A phenylalanine sits on a strand of the target, in a patch it shares with a leucine, a valine, a threonine and two histidines. The target is a DUF1971 domain-containing protein from Pseudovibrio japonicus, possibly just one domain of it, and the binder is a nanobody. All structures and binding effects here come from computation, with no experiment behind them.

Target: MPLLDLKLPDGVVKYSTTKEFSEGSFPKALERDHSTKPGVWGVLCVTSGSVVFHDVKLNETREIQTGEKQVILPETLHSARASKDARFFVEFYSANQEQPKGAAEEGA

Starting nanobody: QVQLVESGGGLVQAGGSLRLSCAASGFTLGHHATYWYRQAPGKEREWVAAIIWPFDIIEYADSVKGRFTISRDNAKNTVYLQMNSLKPEDTAVYYCYVVGLKEYWGQGTQVTVSA

In silico complex, binder last:
């Protein structure tokens, strides 16, 4: 396994998300290999349809179904291809001590 | 309290240029995904551009690709939308949008492009 067994490390916290993507708003760049910044984990959350996620370094692929999530490791090349009916978003996590200065924000 | 304030809108002739600014207070924009949306009279709000810092991705709607450029200045905690070769159909209120721990919208800035 691999992709399914990936977990967020202890001590990271969510600090942001993307908007929810759907057909017509899915950034084409996500279908090409890309990576997260150093110290930033992602969690891909599928709310409708499915997303095929590929991690280049692990050479692993997983089809993530509605209601499922996928951990994205920092700095690794990965890609995502969404089904026609997919809706999904990505949560971003970092460690408190490792967050870039000014990354923390206050909600209203 | 978190605020997003757009500025830089105005009246411009077709073919002209404007630069919009979205200045944030209460949090740091530079680590978030920031989006520009627009809403023309009688139409639904539509996405225009995105800068997704965690993925180092910049993306545009097809209708503005090649004419608009999104960028940011972390020292000023501001995201910009440079709009070139403006057309009457670009007339709209432009909004900046960020999702941090919750959703934040700016108040909008009017852009009017005359023939």
């Amino acid at each position: 396994m691999p992709l399914l067994d990936l977990k967020l490390p202890d001590g990271v916290v969510k600090y942001s998300t993307t908007k929810e993507f759907s057909e017509g708003s899915f950034p084409k760049a996500l279908e090409r290999d890309h990576s997260t910044k150093p110290g930033v984990w992602g969690v891909l959350c599928v709310t409708s349809g499915s997303v095929v996620f590929h991690d280049v370094k692990l050479n692993e692929t997983r089809e993530i179904q509605t209601g499922e999530k996928q951990v994205i490791l920092p700095e690794t090349l990965h890609s995502a291809r969404a089904s026609k009916d997919a809706r999904f978003f990505v949560e971003f996590y970092s460690a408190n001590q490792e967050q870039p200065k000014g990354a923390a924000e206050e909600g209203a | 309290q978190v605020q997003l304030v757009e500025s830089g809108g105005g009246l411009v002739q077709a073919g002209g240029s404007l630069r919009l600014s979205c200045a944030a207070s209460g949090f740091t924009l530079g680590h978030h995904a920031t989006y520009w949306y627009r809403q023309a009279p009688g139409k639904e709000r539509e996405w225009v551009a995105a800068i997704i810092w965690p993925f180092d991705i910049i993306e545009y709607a097809d209708s503005v690709k090649g004419r608009f450029t999104i960028s940011r200045d972390n020292a000023k905690n501001t995201v910009y939308l440079q709009m070139n070769s403006l057309k009457p159909e670009d007339t709209a209120v432009y909004y900046c949008y960020v999702v941090g721990l919750k959703e934040y919208w700016g108040q909008g800035t009017q852009v009017t492009v005359s023939a």

Numbering runs sequentially along each chain and follows no antibody scheme. The phenylalanine is target F92, contacted by P54 and F55 in the binder's CDR2 loop. Each candidate makes one change to the current lead, initially the starting nanobody.

## I57M

Binder I57, in CDR2, rests against target A29, L30 and H34. If the current lead acquires I57M, which way does predicted binding move? Probably nowhere. Methionine reaches the same residues, suggesting that another nonpolar chain of similar size can do this job. The lead keeps I57.

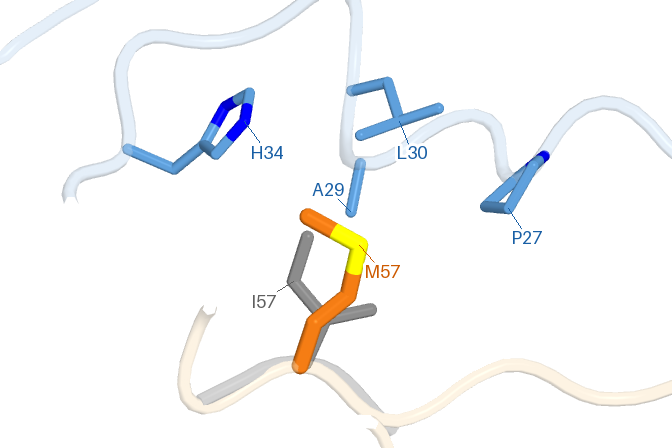
I57M beside target A29, L30 and H34, with the old side chain in gray, the new one in orange and target residues in blue. These views use one predicted model apiece and draw its polar contacts as dashes; the text follows the consensus of the predictions, so the two can differ.

## Y97V

Binder Y97, in CDR3, only grazes target K19. Would dropping Y97V from the panel mean missing a better binder? No, it is predicted to bind about the same. Valine makes no lasting contact. Binder Y37 and E103 engage K19, while hydrogen bonds to target S16 and T17 disappear, so gains and losses may cancel. Y97 stays.

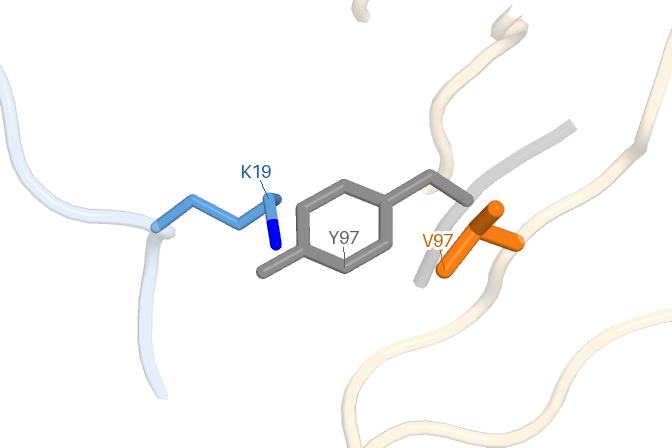
Y97V near target K19.

## L101T

Binder L101, in CDR3, lies against target Y15. Does L101T make the nanobody stickier? No, it is predicted to be less sticky, and L101 stays. The candidate has no reliable modelled placement, so contacts cannot explain the result. This lead may depend on leucine's larger nonpolar surface.

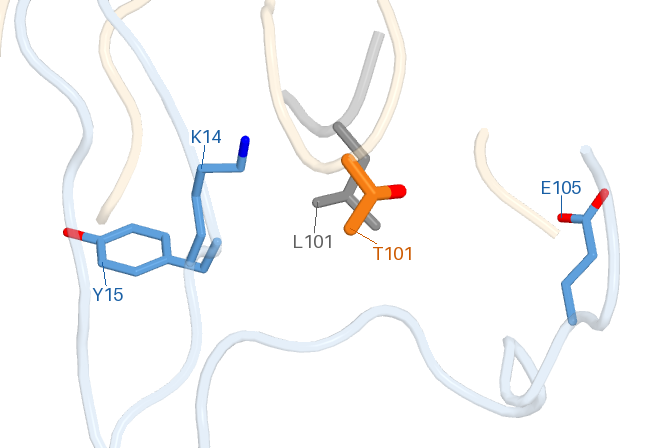
L101T near target K14, Y15 and E105.

## I57W

Binder I57 still covers target A29, L30 and H34. Does I57W outperform the current lead? No, it is predicted to bind far more weakly and is set aside. No dependable pose emerges. A plausible inference is that tryptophan's rigid double ring is too bulky for a space that accepts isoleucine or methionine.

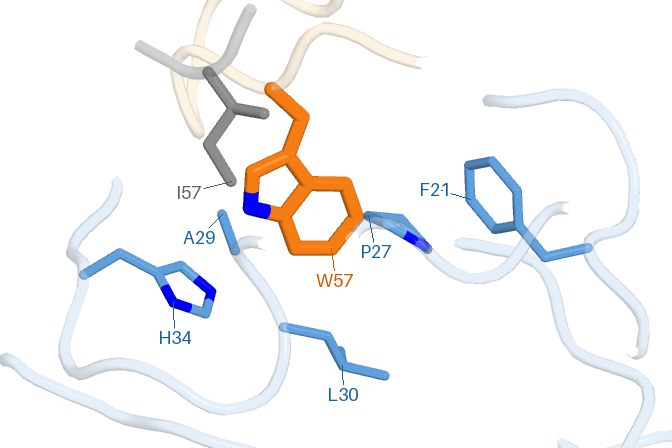
I57W among target F21, P27, A29, L30 and H34.

## P54K

Binder P54 touches target F92 and forms a backbone hydrogen bond with target K37. Where does P54K take predicted binding? Sharply downward, so P54 stays. The complex cannot be placed with confidence. Proline may hold CDR2 in shape, whereas lysine would loosen the loop and bring positive charge close to K37.

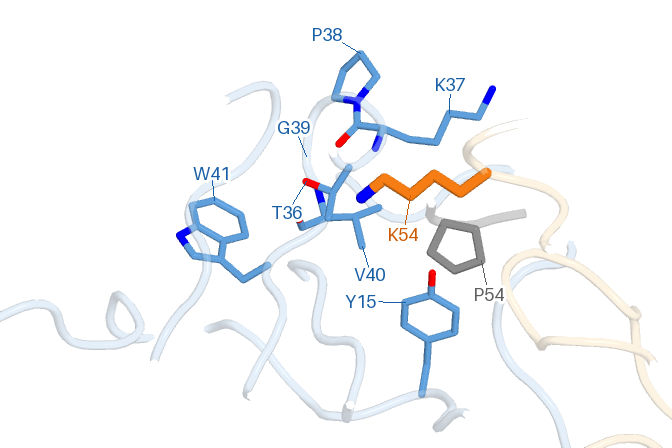
P54K laid onto the earlier design's pose, near target Y15, T36, K37 and V40.

## G100S

Binder G100, in CDR3, brushes target Y15, S16 and T17. Would skipping G100S mean missing a better binder? Yes, it is predicted to bind better and becomes the current lead. Serine brushes the same residues just as lightly, so the contacts leave the gain unexplained. Replacing flexible glycine might steady the loop.

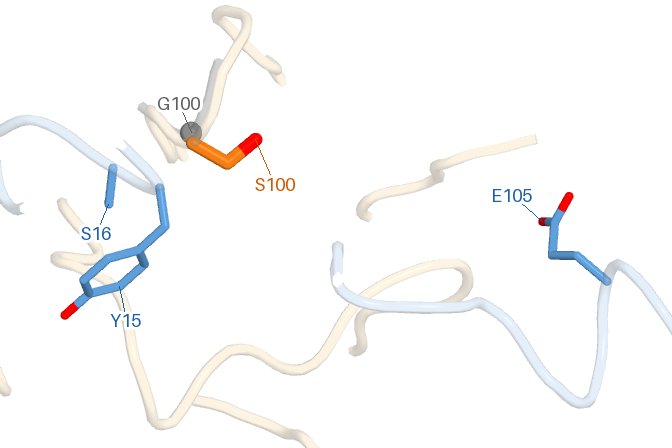
G100S near target Y15, S16 and E105.

## W53E

Binder W53, in CDR2, leans on target K37. Does W53E make the nanobody stickier? Yes, according to the prediction, and it joins G100S in the current lead. Glutamate keeps the contact with K37 and adds a salt bridge, which likely drives the gain. Elsewhere, binder V99 settles against target T18 and K19, binder H31 loses a hydrogen bond to target Y15, and binder R72 comes near the similarly charged K37.

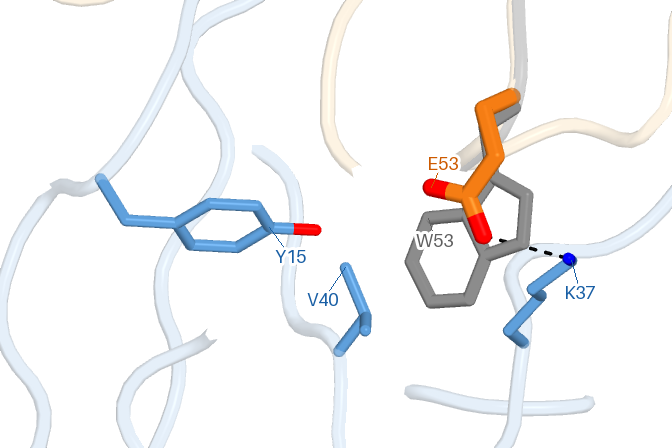
W53E beside target Y15, K37 and V40.

## S100Y

In the current lead, binder S100 forms a backbone hydrogen bond with target T17. Is S100Y a step up? No, it is predicted to underperform, and S100 stays. Tyrosine finds no stable contact, and neighboring L101 loses its hold on target K14 and Y15. The large ring probably displaces this stretch of CDR3 from the target strand.

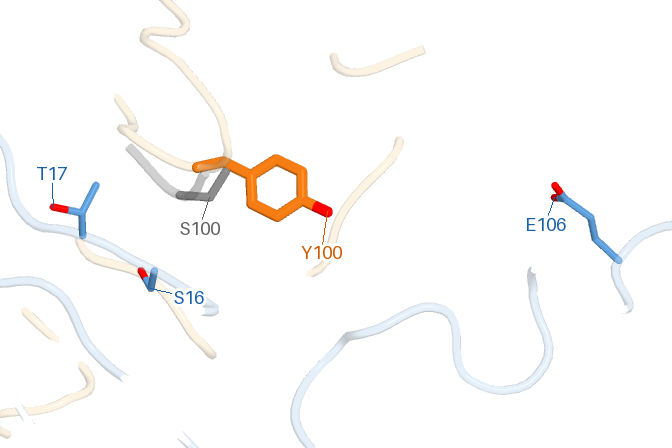
S100Y near target S16, T17 and E106.

## Y35D

Binder Y35, in CDR1, lies against target K19 and hydrogen-bonds to its backbone. Which way does Y35D move predicted binding? Steeply downward, and the lead keeps Y35. Aspartate still touches K19 but forms neither that hydrogen bond nor a salt bridge, and contacts shift around binder V99 and S100. Tyrosine's reach and hydrogen bond seem to matter more than an opposite charge near this lysine.

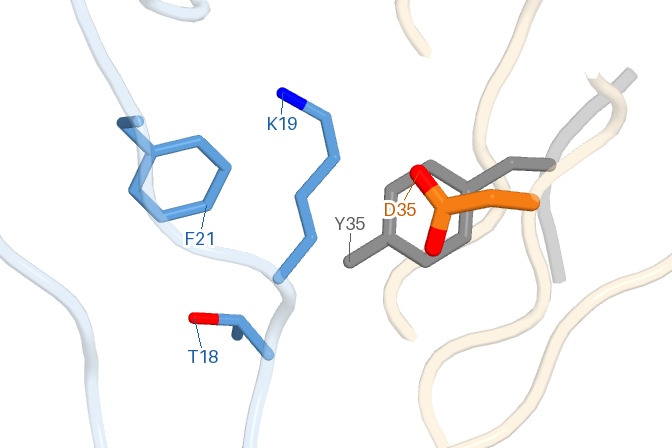
Y35D beside target T18, K19 and F21.

## L101R

Binder L101 now contacts both K14 and Y15 of the target. Would leaving out L101R cost us a better binder? No, predicted binding declines, so L101 remains. Arginine gives up both contacts and only skims target E106 and G107. Its positive charge may be unwelcome beside K14, and no salt bridge to E106 compensates.

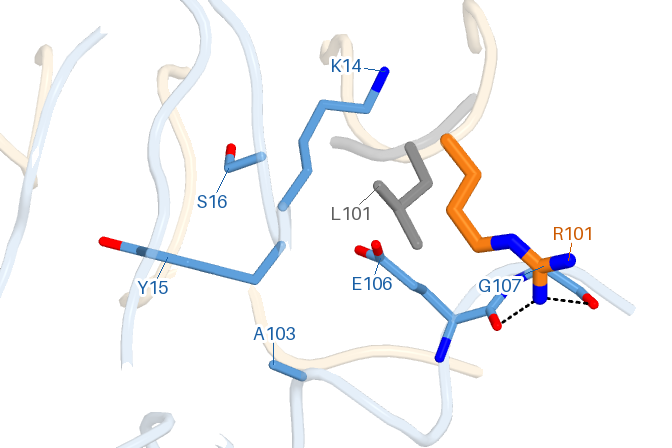
L101R near target K14, Y15, E106 and G107.

## V99T

Binder V99, in CDR3, sits against target T17, T18 and K19. Is the V99T candidate stickier? Yes, it is predicted to be, and it becomes the current lead. Threonine keeps the packing on T18 and K19 and hydrogen-bonds with target S16 and the backbone of T17. Binder S100 gains another bond to T17. Threonine has valine's branched shape with a hydroxyl replacing one methyl, which likely suits this polar strand edge.

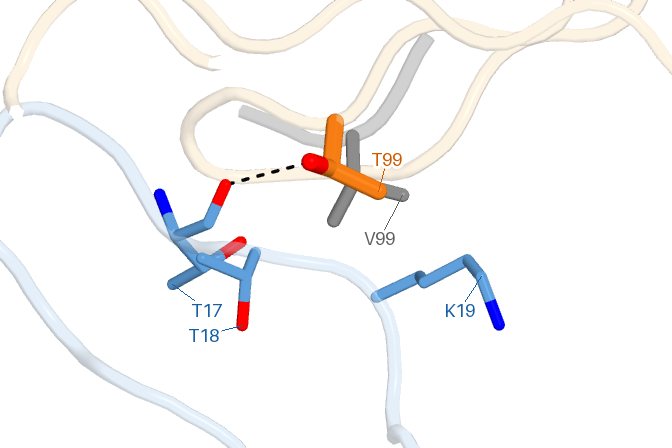
V99T beside target T17, T18 and K19.

## F27D

Binder F27, in CDR1, makes only glancing contact with target K101. Does F27D beat the current lead? No, predicted binding is on par, and F27 stays. Aspartate touches target P100 without forming a salt bridge to K101, and binder H31 packs against target Y15. These additions appear to be worth little.

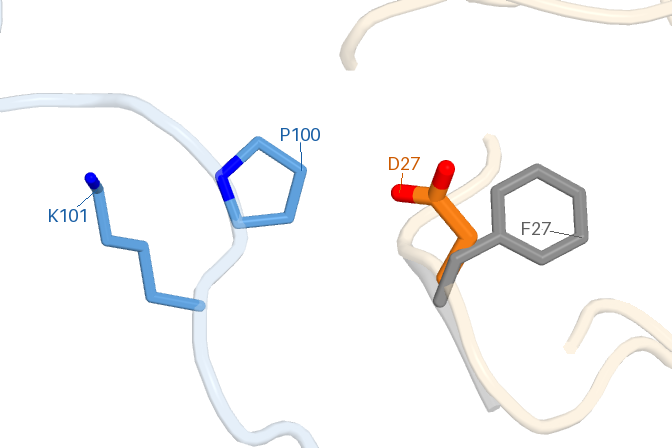
F27D near target P100 and K101.

## E53W

Binder E53 packs against target K37 and pairs with its charge. If E53W restores the original tryptophan, where does predicted binding go? Downward, so E53 stays. Tryptophan keeps the packing but loses the salt bridge, and binder D56 pairs with K37 instead. That substitute seems insufficient, which supports the value of an acid at position 53 itself.

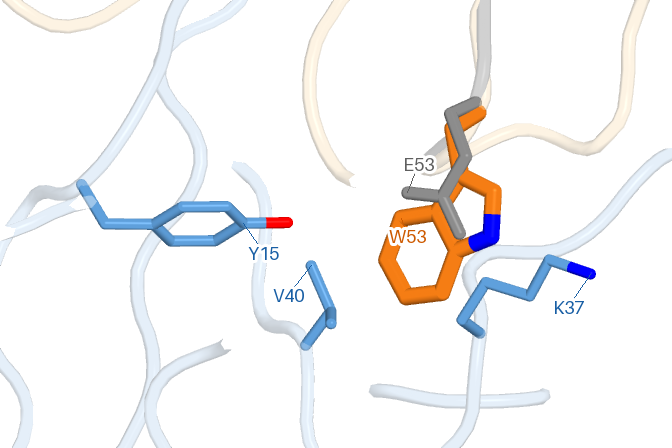
E53W beside target Y15, K37 and V40.

## L101T on the current lead

Binder L101 now touches target K14, Y15 and E106, with a backbone hydrogen bond to E106. Would passing over L101T in this setting mean missing a better binder? No, it is predicted to bind about equally, and L101 is retained. Threonine keeps only the Y15 contact. The same change hurt the starting design in the prediction, so the changes adopted since may have made the interface less reliant on leucine.

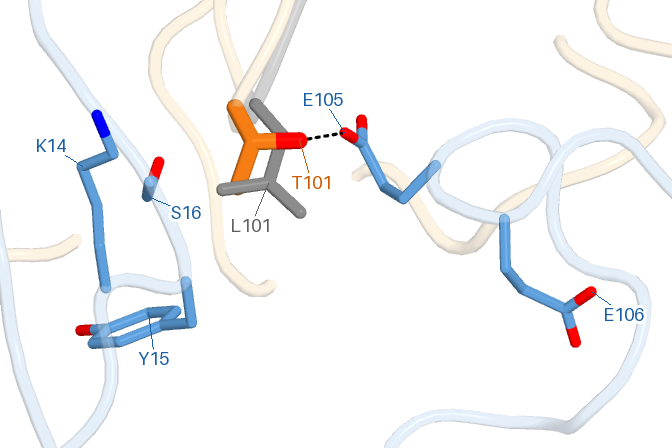
L101T near target K14, Y15, E105 and E106.

## T99S

Binder T99 hydrogen-bonds with target S16 and T17 and packs against T18 and K19. Does T99S make the nanobody stickier? No, the prediction is less sticky, and T99 stays. Serine keeps those hydrogen bonds and adds others to T17 and the K19 backbone, but it stops packing against K19. Since valine also trails threonine, this position seems to need both the hydroxyl and the branching methyl.

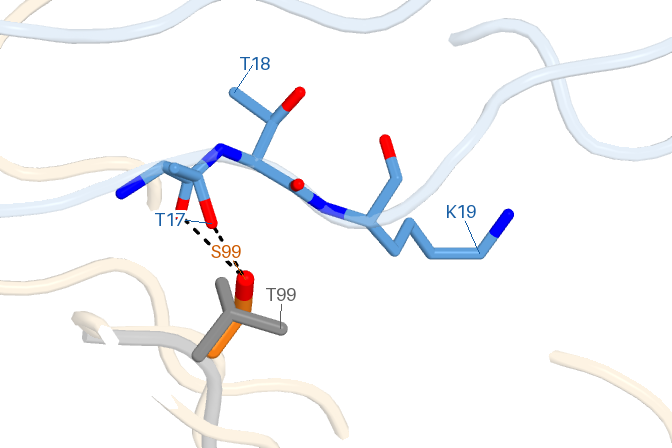
T99S beside target T17, T18 and K19.

## G26R

Binder G26, in CDR1, lies at the fringe of target K101, G102 and E105. Does G26R outdo the current lead? No, the two are predicted to perform alike, and G26 remains. Arginine merely grazes E105, although binder F27 and T28 pick up contacts with target E106 and E105. This end of the target may be too mobile to reward them.

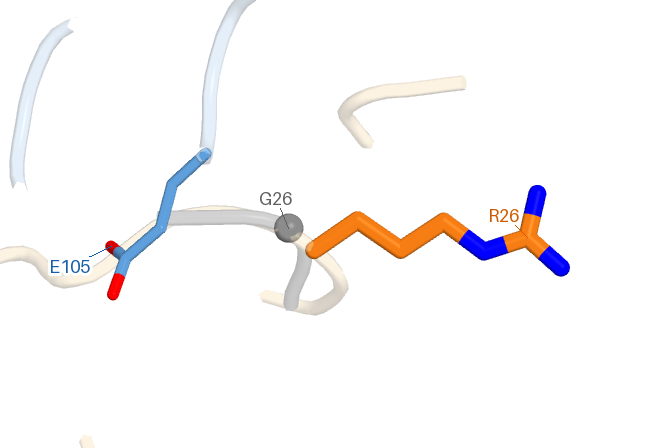
G26R near target E105.

## I57N

Binder I57 continues to rest on target A29, L30 and H34. Which direction does predicted binding take with I57N? Downward, so the lead keeps I57. Asparagine loses that packing and only brushes target P27 and A29. Its short, polar side chain is probably a poor match for this largely nonpolar surface.

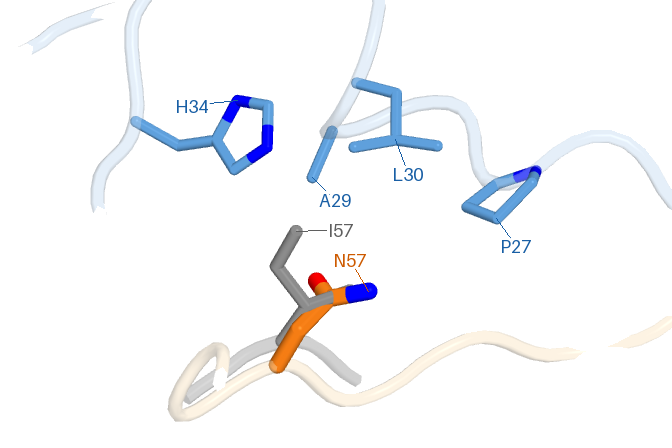
I57N near target P27, A29, L30 and H34.

## What this target wants

The best design overall carries W53E+V99T+G100S. It is predicted to bind far better than the starting nanobody, and its interface is modelled with confidence.

Final nanobody: QVQLVESGGGLVQAGGSLRLSCAASGFTLGHHATYWYRQAPGKEREWVAAIIEPFDIIEYADSVKGRFTISRDNAKNTVYLQMNSLKPEDTAVYYCYVTSLKEYWGQGTQVTVSA

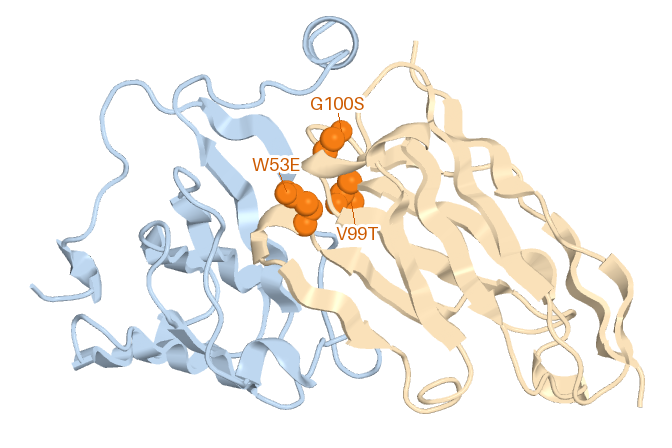
The whole final complex, with the target in pale blue, the binder in pale orange and the side chains that differ from the start as orange spheres.

In CDR2, the predictions favor proline at 54, an acid at 53 to pair with target K37, and a medium-sized nonpolar residue at 57 against target A29, L30 and H34. Binder F55 contacts target L30, H34, T36, H78, V90 and F92. It looks like an anchor, though no candidate tests it.

Along target K14 to K19, the predictions favor threonine at binder 99 for both packing and hydrogen bonding, serine at 100, and tyrosine at 35 to reach the K19 backbone. Leucine is the safest residue tried at 101, where threonine matches it in only one setting. The changes tried at binder 26, 27 and 97 make little predicted difference.

The predictions argue most strongly against tryptophan at 57, lysine at 54 and aspartate at 35. They also disfavor asparagine at 57, tryptophan at 53, serine at 99, tyrosine at 100 and arginine at 101. An opposite charge appears to help only where it actually forms a pair, and extra hydrogen bonds need not repay lost packing.